User: I have a nanobody design against a DUF4387 domain-containing protein from Pseudomonadota.

Target: MKVLSEVAEVIRSKNAGPFVVTFDVFFKDRAEFEAVRAAGLVTRQAVCERYGVGDNALLGFEFYPFANALKFSIKREVSAGGPRDADAYGAQQHAPLLDMPALPD

Starting nanobody: EVQLQESGGGLVQAGGSLRLSCAASGSISSIDNAGWYRQAPGKQREVVAVIFDGDIKRYVDSVKGRFTISRDNAKNTVYLQMNSLKPEDTAVYYCNVELEGAPFVYEWGKGTLVTVSS

Folding the sequences together gives this model.
Amino acid sequence: MKVLSEVAEVIRSKNAGPFVVTFDVFFKDRAEFEAVRAAGLVTRQAVCERYGVGDNALLGFEFYPFANALKFSIKREVSAGGPRDADAYGAQQHAPLLDMPALPD
Amino acid sequence: EVQLQESGGGLVQAGGSLRLSCAASGSISSIDNAGWYRQAPGKQREVVAVIFDGDIKRYVDSVKGRFTISRDNAKNTVYLQMNSLKPEDTAVYYCNVELEGAPFVYEWGKGTLVTVSS
């Protein structure tokens, strides 16, 4: 089993306004991108489950073959920079993705 | 409402160069991602180049080495430098932007015609 951090070149997050976090995954090359997409382990449901949110909190989830990339956005309950936000920029919110199953061996 | 103004299209001989600009104005804070697309007569609109935050750039194979996408965040403007133009580059070129505060909401320009003569 390969995890997302092992097949991605870049995994990042950032706030997209006060109540939205956007995640970008750029895969190492086209072959890794297509393999991960075809494996069906990295899905809308899988990211919702990983972050403990329902489908309506997932504002978008798209693979971009042109860019060898995956992008998705999640609605937050905690305002960016608010009292409960330990990461005001949102740059560390991608940590739950790092060990997400991405490819079967 | 965001308004996109494309400019720089025109008629050019094969081998020539053009620079397209796409300026975003209105109630926006920032462009997150942007791209250039083109549609030739009788064909589907196709992606030409995209630029993501962090200056990550991607190109369709047919324009690699000839076209360069760039942006100026202070001006909320995206550019496409088109060099070594070929007749098959003839198309209406459209700018597309995704705003930082509205993920997966894409705004399109009205298009600018590029004609490359042999």

How does it sit on the target?

Model: Everything said here about binding, structures and outcomes alike, comes from computational prediction rather than measurement. Residues are numbered sequentially along each chain, not by an antibody scheme.

The binder's framework Val47 and CDR2 residues Val50, Phe52, Ile56 and Arg58 cover a hydrophobic patch formed by target Phe26, Phe66 and Ala67. Binder Asp32, Asp53 and Glu98 make salt bridges in a basic area around target Lys14 and Lys71. In CDR3, Pro103 and Phe104 lie against the target's strands, and Tyr106 hydrogen-bonds to target Tyr64.

Each variant is compared with the parent sequence, meaning the best design so far.

User: What does G101P+P103S do in CDR3? Gly101 has no steady partner, while Pro103 rests on target Ser73.

Model: The calculation disfavors the pair, and the variant cannot be placed confidently on the target. Moving the proline may change the loop's shape, though this variant cannot separate the two mutations.

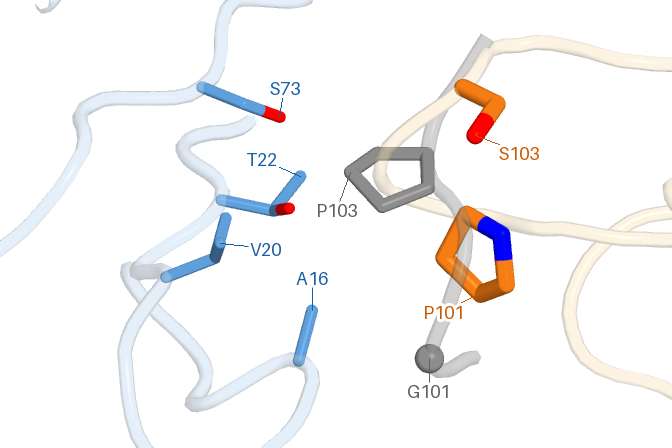
G101P+P103S near target Ala16, Val20, Thr22 and Ser73, with old side chains in gray, new ones in orange and target residues in blue. Throughout, dashed lines are the polar contacts of just the one model drawn; the text counts only contacts that most of the models share.

User: What about D53P in CDR2? Asp53 has a salt bridge with target Lys14 and a backbone hydrogen bond to target Arg12.

Model: This is favored and becomes the parent sequence. Pro53 keeps the backbone bond, although target Lys14 loses its salt bridges to both this position and binder Asp32. The contacts do not explain the gain; proline may suit the loop's local shape.

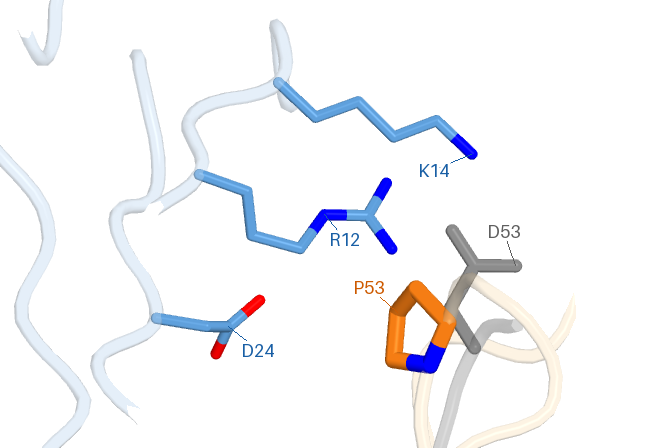
D53P beside target Arg12, Lys14 and Asp24.

User: And P103S alone, replacing the proline that lies against target Ser73?

Model: It is strongly disfavored, and no reliable binding arrangement emerges. The proline ring probably helps shape CDR3 so that neighboring Phe104 can lie across the target's strands.

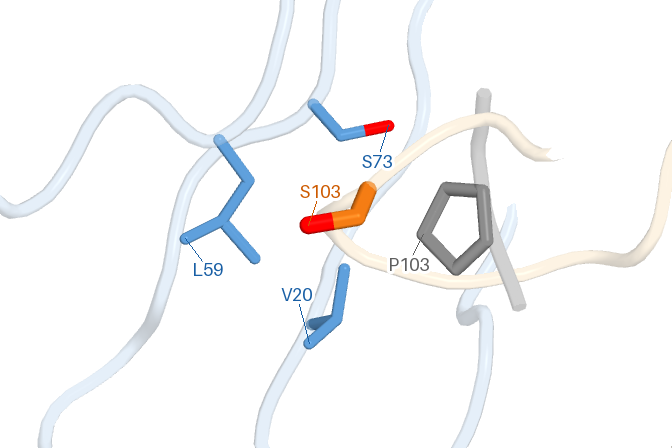
P103S overlaid on the parent sequence's pose, with target Val20, Leu59 and Ser73.

User: Binder Pro53 has that backbone bond to target Arg12. How does P53Y fare?

Model: It comes out about level, so proline stays. Tyr53 keeps the bond and leans on target Arg12 and Lys14. Binder Asp32 switches its salt bridge from target Lys71 to Lys14, and binder Pro103 reaches target Ala16. The added packing may offset whatever proline offers.

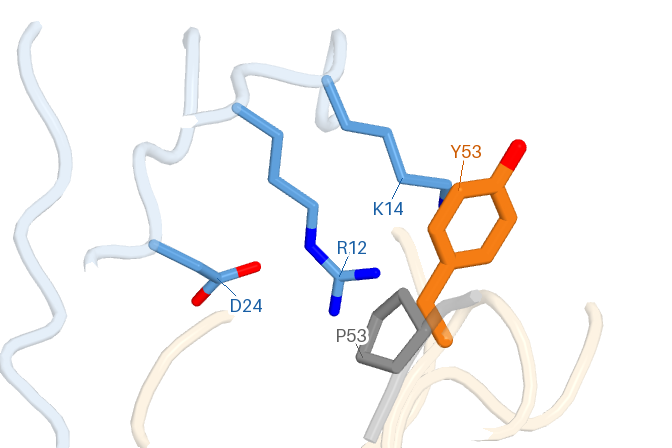
P53Y with target Arg12, Lys14 and Asp24.

User: What happens with G54L+A102R? Gly54 in CDR2 only grazes target Arg12, and Ala102 in CDR3 has no lasting contact.

Model: The calculation favors this variant, and both mutations are carried forward. Leu54 packs against target Arg12, as does binder Pro53 in place of its backbone bond. Arg102 finds no steady partner. Leucine covering the hydrocarbon stretch of the target's arginine is a plausible reason, but the gain belongs to the pair.

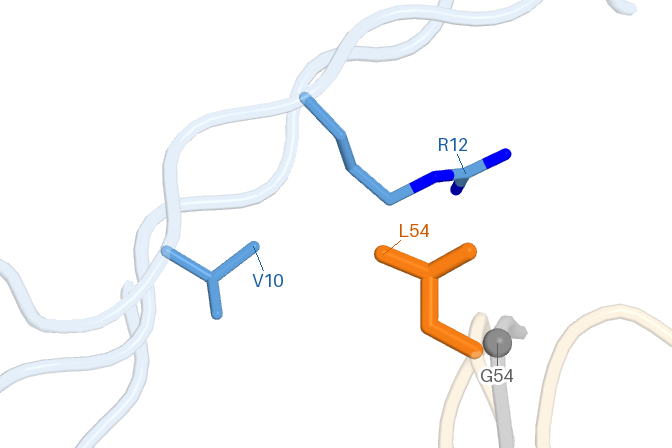
G54L near target Val10 and Arg12.

User: With binder Pro53 now resting on target Arg12, what does P53Q do?

Model: It is disfavored. Gln53 touches target Arg12 and Lys14, and binder Asp32 is no longer close to the like-charged target Asp24. However, binder Phe52 loses a contact it has with target Tyr64 in the parent sequence, suggesting that the loop settles less well.

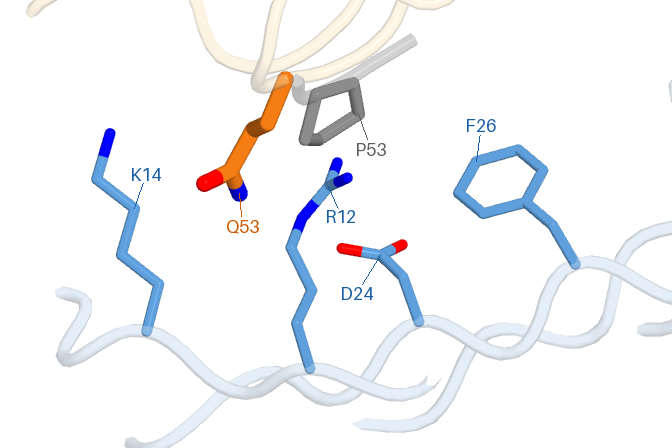
P53Q among target Arg12, Lys14, Asp24 and Phe26.

User: Asn33 in CDR1 just brushes target Lys71. What about N33A?

Model: The calculation disfavors it. Ala33 makes no steady contact, and binder Phe52 leaves target Tyr64, although binder Glu100 gains packing against target Lys14. Asparagine may support the surrounding loops despite touching the target so little.

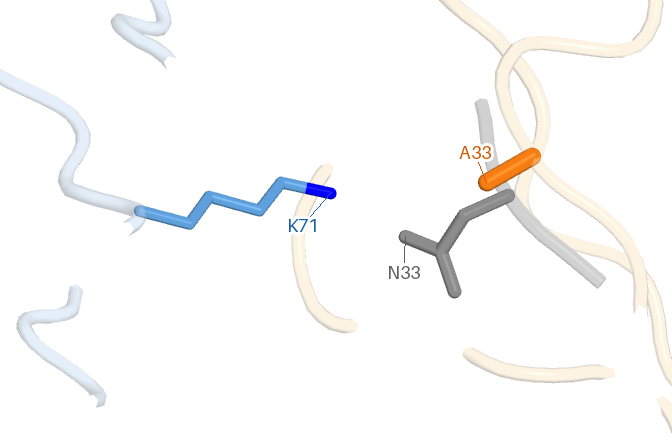
N33A beside target Lys71.

User: How about F52L? The binder's ring sits against target Phe26, Tyr64 and Ala67.

Model: The result is essentially unchanged, and Phe52 stays. Leu52 keeps target Phe26 and Ala67 but not Tyr64, while binder Pro53 gains contact with target Phe26 and binder Glu100 with target Lys14. Leucine seems to cover enough of this hydrophobic patch.

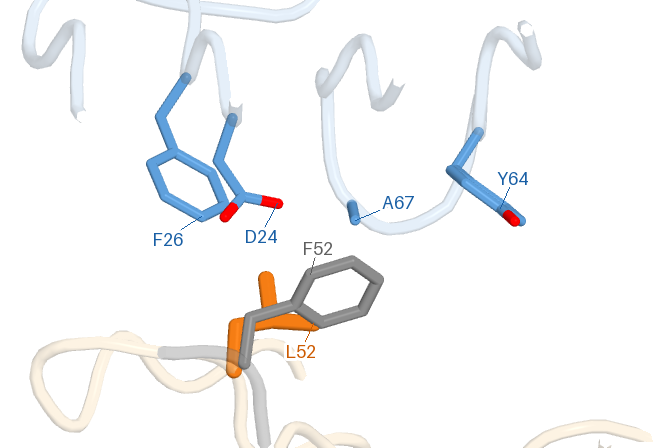
F52L with target Asp24, Phe26, Tyr64 and Ala67.

User: Binder Ile56 also leans on target Phe26. What does I56G do?

Model: It is disfavored by a wide margin. Gly56 has no stable contact, and binder Phe52 loses target Tyr64; separating binder Asp32 from target Asp24 does not compensate. Removing the side chain probably uncovers part of the hydrophobic patch and loosens CDR2.

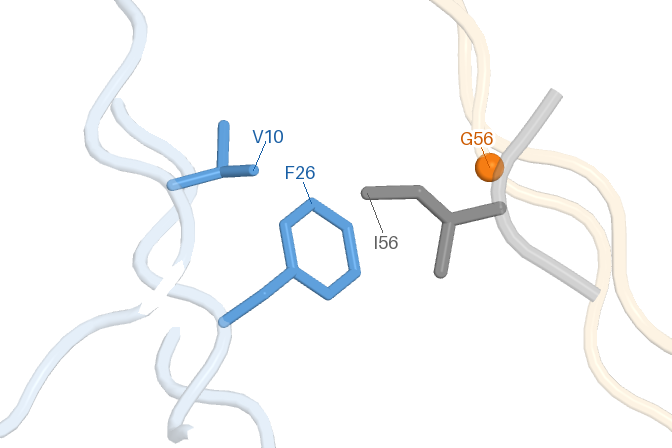
I56G near target Val10 and Phe26.

User: And P53L, at the proline lying against target Arg12?

Model: Leucine is disfavored here. It contacts target Arg12 and Lys14, while binder Asp32 trades target Lys71 for Lys14 and leaves target Asp24. As with glutamine, binder Phe52 loses target Tyr64. Reaching the lysine apparently does not repay a change in how the loop sits, although tyrosine breaks even in the earlier parent sequence.

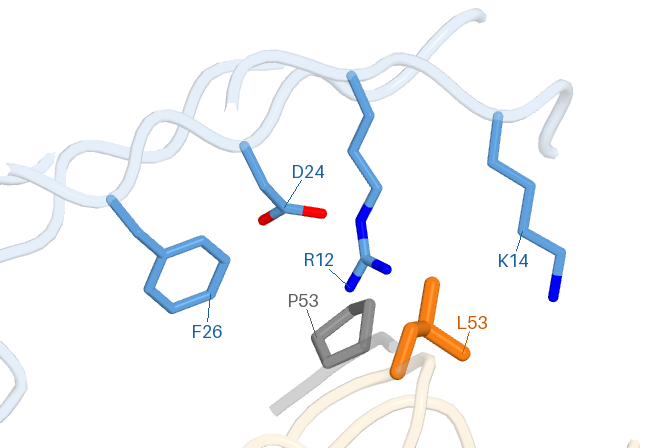
P53L among target Arg12, Lys14, Asp24 and Phe26.

User: In the parent sequence, Glu100 of CDR3 forms a salt bridge with target Lys14. What about E100M?

Model: The calculation disfavors the swap. Met100 lies against target Lys14 and Ala16, but nonpolar contact seems a poor substitute for the charge pair.

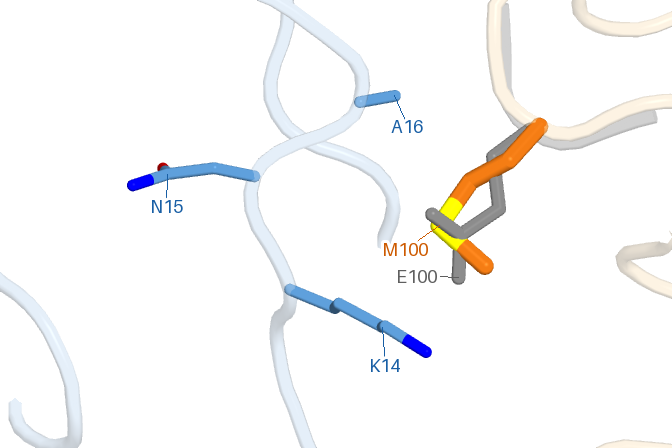
E100M beside target Lys14, Asn15 and Ala16.

User: Binder Tyr106 both hydrogen-bonds to target Tyr64 and packs against it. How does Y106L fare?

Model: It is favored and joins the parent sequence. Leu106 has no steady target contact, but binder Glu98 now hydrogen-bonds to and packs against target Tyr64, and binder Pro53 reaches target Phe26. The benefit looks indirect: removing the bulky ring may let other residues settle closer.

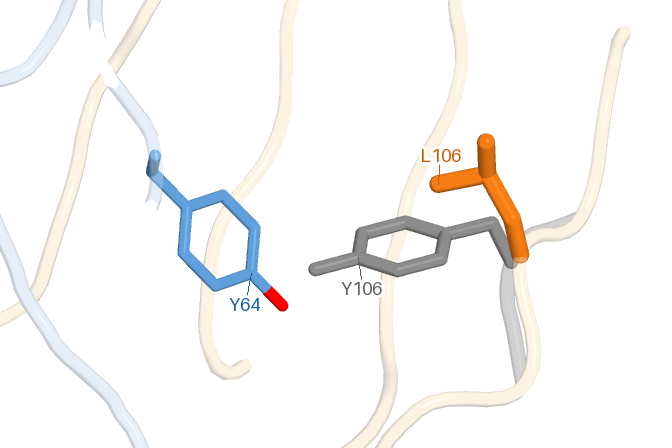
Y106L near target Tyr64.

User: Binder Phe52 now touches target Phe26, Tyr64, Ala67 and Ala69. What does F52Y change?

Model: The calculation has no real preference, so phenylalanine remains. Tyr52 retains only target Phe26 and Ala67, and binder Pro53 loses target Phe26. Binder Glu98 exchanges target Tyr64 for a salt bridge with target Lys71, while binder Arg58 hydrogen-bonds to the backbone of target Ala67. Gains and losses appear to cancel.

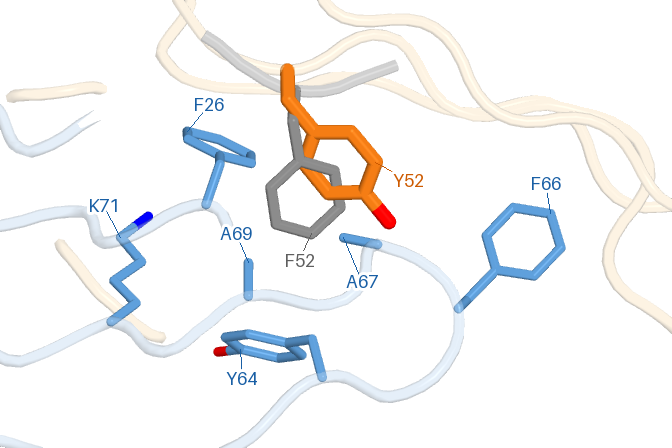
F52Y with target Phe26, Tyr64, Phe66, Ala67, Ala69 and Lys71.

User: What about E100N, at the glutamate paired with target Lys14?

Model: That is disfavored. Asn100 loses the salt bridge and only skims target Ala16. Together with methionine, this suggests that the position needs a negative charge with enough reach.

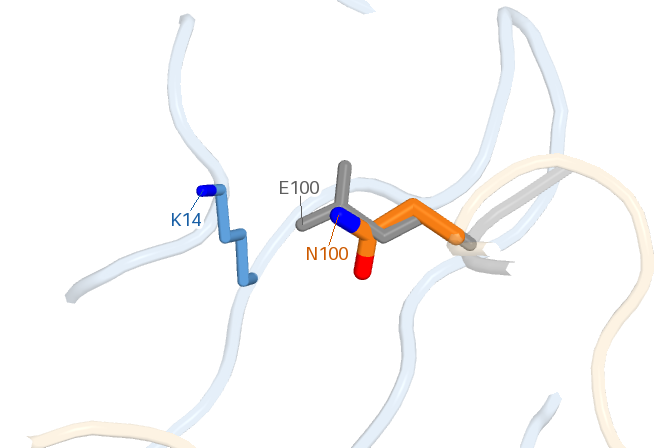
E100N beside target Lys14.

User: And F52I, replacing the ring that meets target Phe26, Tyr64, Ala67 and Ala69?

Model: The calculation strongly disfavors it. Ile52 keeps target Phe26 and Ala67, and binder Glu98 shifts from target Tyr64 to Lys71. Leucine and tyrosine keep the same partners without penalty, so contacts do not explain the drop. Isoleucine's branching next to the backbone may fit poorly here.

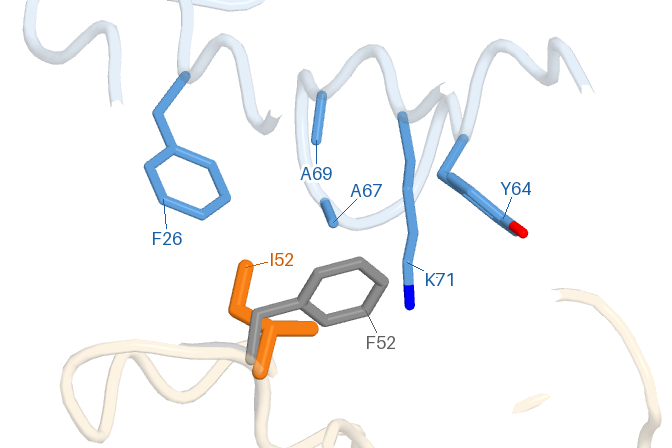
F52I with target Phe26, Tyr64, Ala67, Ala69 and Lys71.

User: Binder Leu54 rests on target Arg12. What does L54Q do?

Model: It is heavily disfavored. Gln54 still touches the arginine, but packing is lost between binder Pro53 and target Phe26, and between binder Glu98 and target Tyr64. Leucine's nonpolar character probably matters beyond simply making contact.

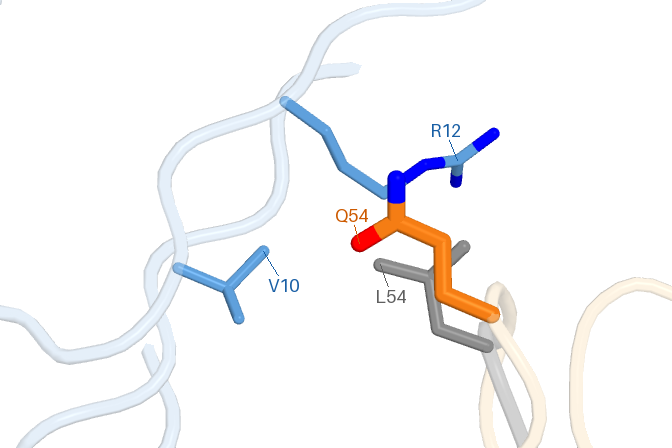
L54Q near target Val10 and Arg12.

User: How about I56L, where isoleucine covers target Phe26?

Model: This is roughly neutral, and Ile56 is retained. Leu56 covers the same ring. Given the glycine result, the position seems to need hydrophobic bulk more than one exact shape.

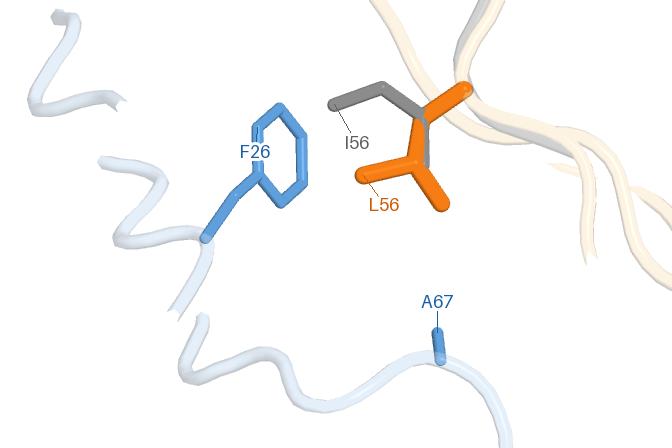
I56L beside target Phe26 and Ala67.

User: What happens with E98Y+E100Q? Binder Glu98 hydrogen-bonds to and lies against target Tyr64, and binder Glu100 pairs with target Lys14.

Model: The pair is strongly disfavored, leaving no trustworthy placement on the target. Removing both negative charges opposite a basic surface may be responsible, as may tyrosine's bulk; neither mutation can be singled out.

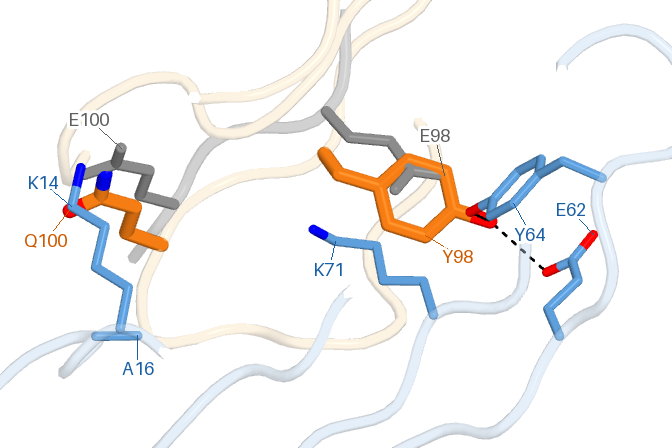
E98Y+E100Q with target Lys14, Ala16, Glu62, Tyr64 and Lys71.

User: And E98D, changing only the glutamate that bonds to and packs against target Tyr64?

Model: The calculation disfavors it sharply. Asp98 keeps the hydrogen bond but not the packing, while binder Pro53 loses target Phe26 and binder Phe104 loses target Ser73. Since the charge is unchanged, length probably matters: a shorter side chain may shift the binder to hold the same bond.

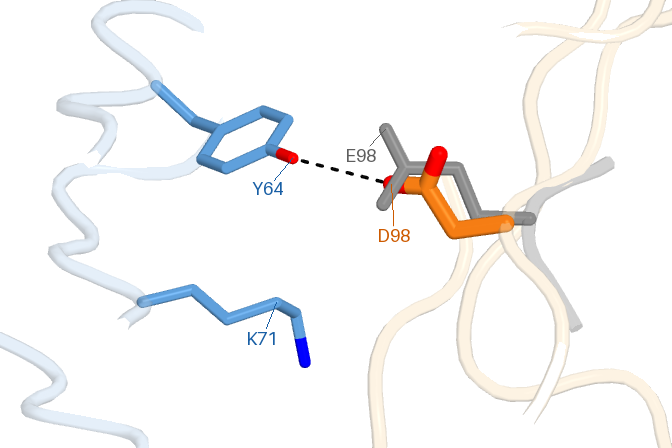
E98D near target Tyr64 and Lys71.

User: Which design comes out best overall?

Model: The one carrying D53P+G54L+A102R+Y106L. It is strongly favored over the start, and its predicted interface is moderately confident.

Its sequence: EVQLQESGGGLVQAGGSLRLSCAASGSISSIDNAGWYRQAPGKQREVVAVIFPLDIKRYVDSVKGRFTISRDNAKNTVYLQMNSLKPEDTAVYYCNVELEGRPFVLEWGKGTLVTVSS

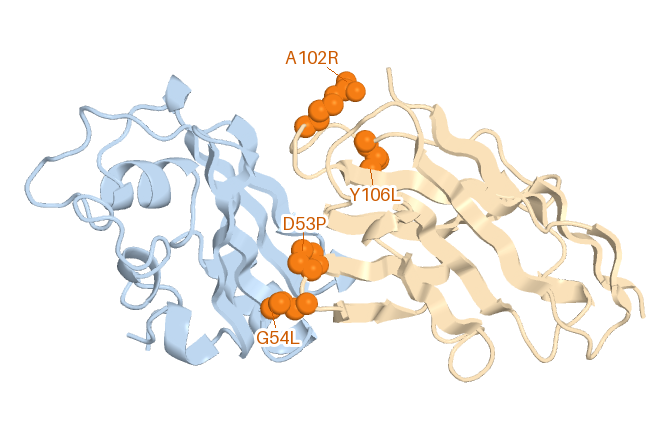
The whole final complex, with the target in pale blue, the binder in pale orange and side chains that differ from the start as orange spheres.

User: What does this target want from a binder?

Model: The predictions favor hydrophobic cover over target Phe26, Phe66 and Ala67, supplied by binder Val47, Val50, Phe52, Ile56 and Arg58. Binder position 52 accepts phenylalanine, leucine or tyrosine, and position 56 accepts isoleucine or leucine. Beside target Arg12, the preferred binder residues are Pro53 and a nonpolar Leu54.

In CDR3, they favor a full-length Glu98 against target Tyr64, an acidic Glu100 for target Lys14, and Pro103 beside Phe104 on the strands around target Ser73. Binder Leu106 and Asn33 are preferred despite little or no direct contact. Binder Asp32 pairs with target Lys71 but sits near target Asp24, a possible repulsion that no mutation at that position tests.

For predicted binding, the binder changes most worth avoiding are isoleucine at 52, glutamine at 54, glycine at 56, aspartate at 98 and serine at 103. Neutralizing 100, trimming 33 to alanine, or placing glutamine or leucine at 53 also carries a cost, even where the new side chain touches more of the target.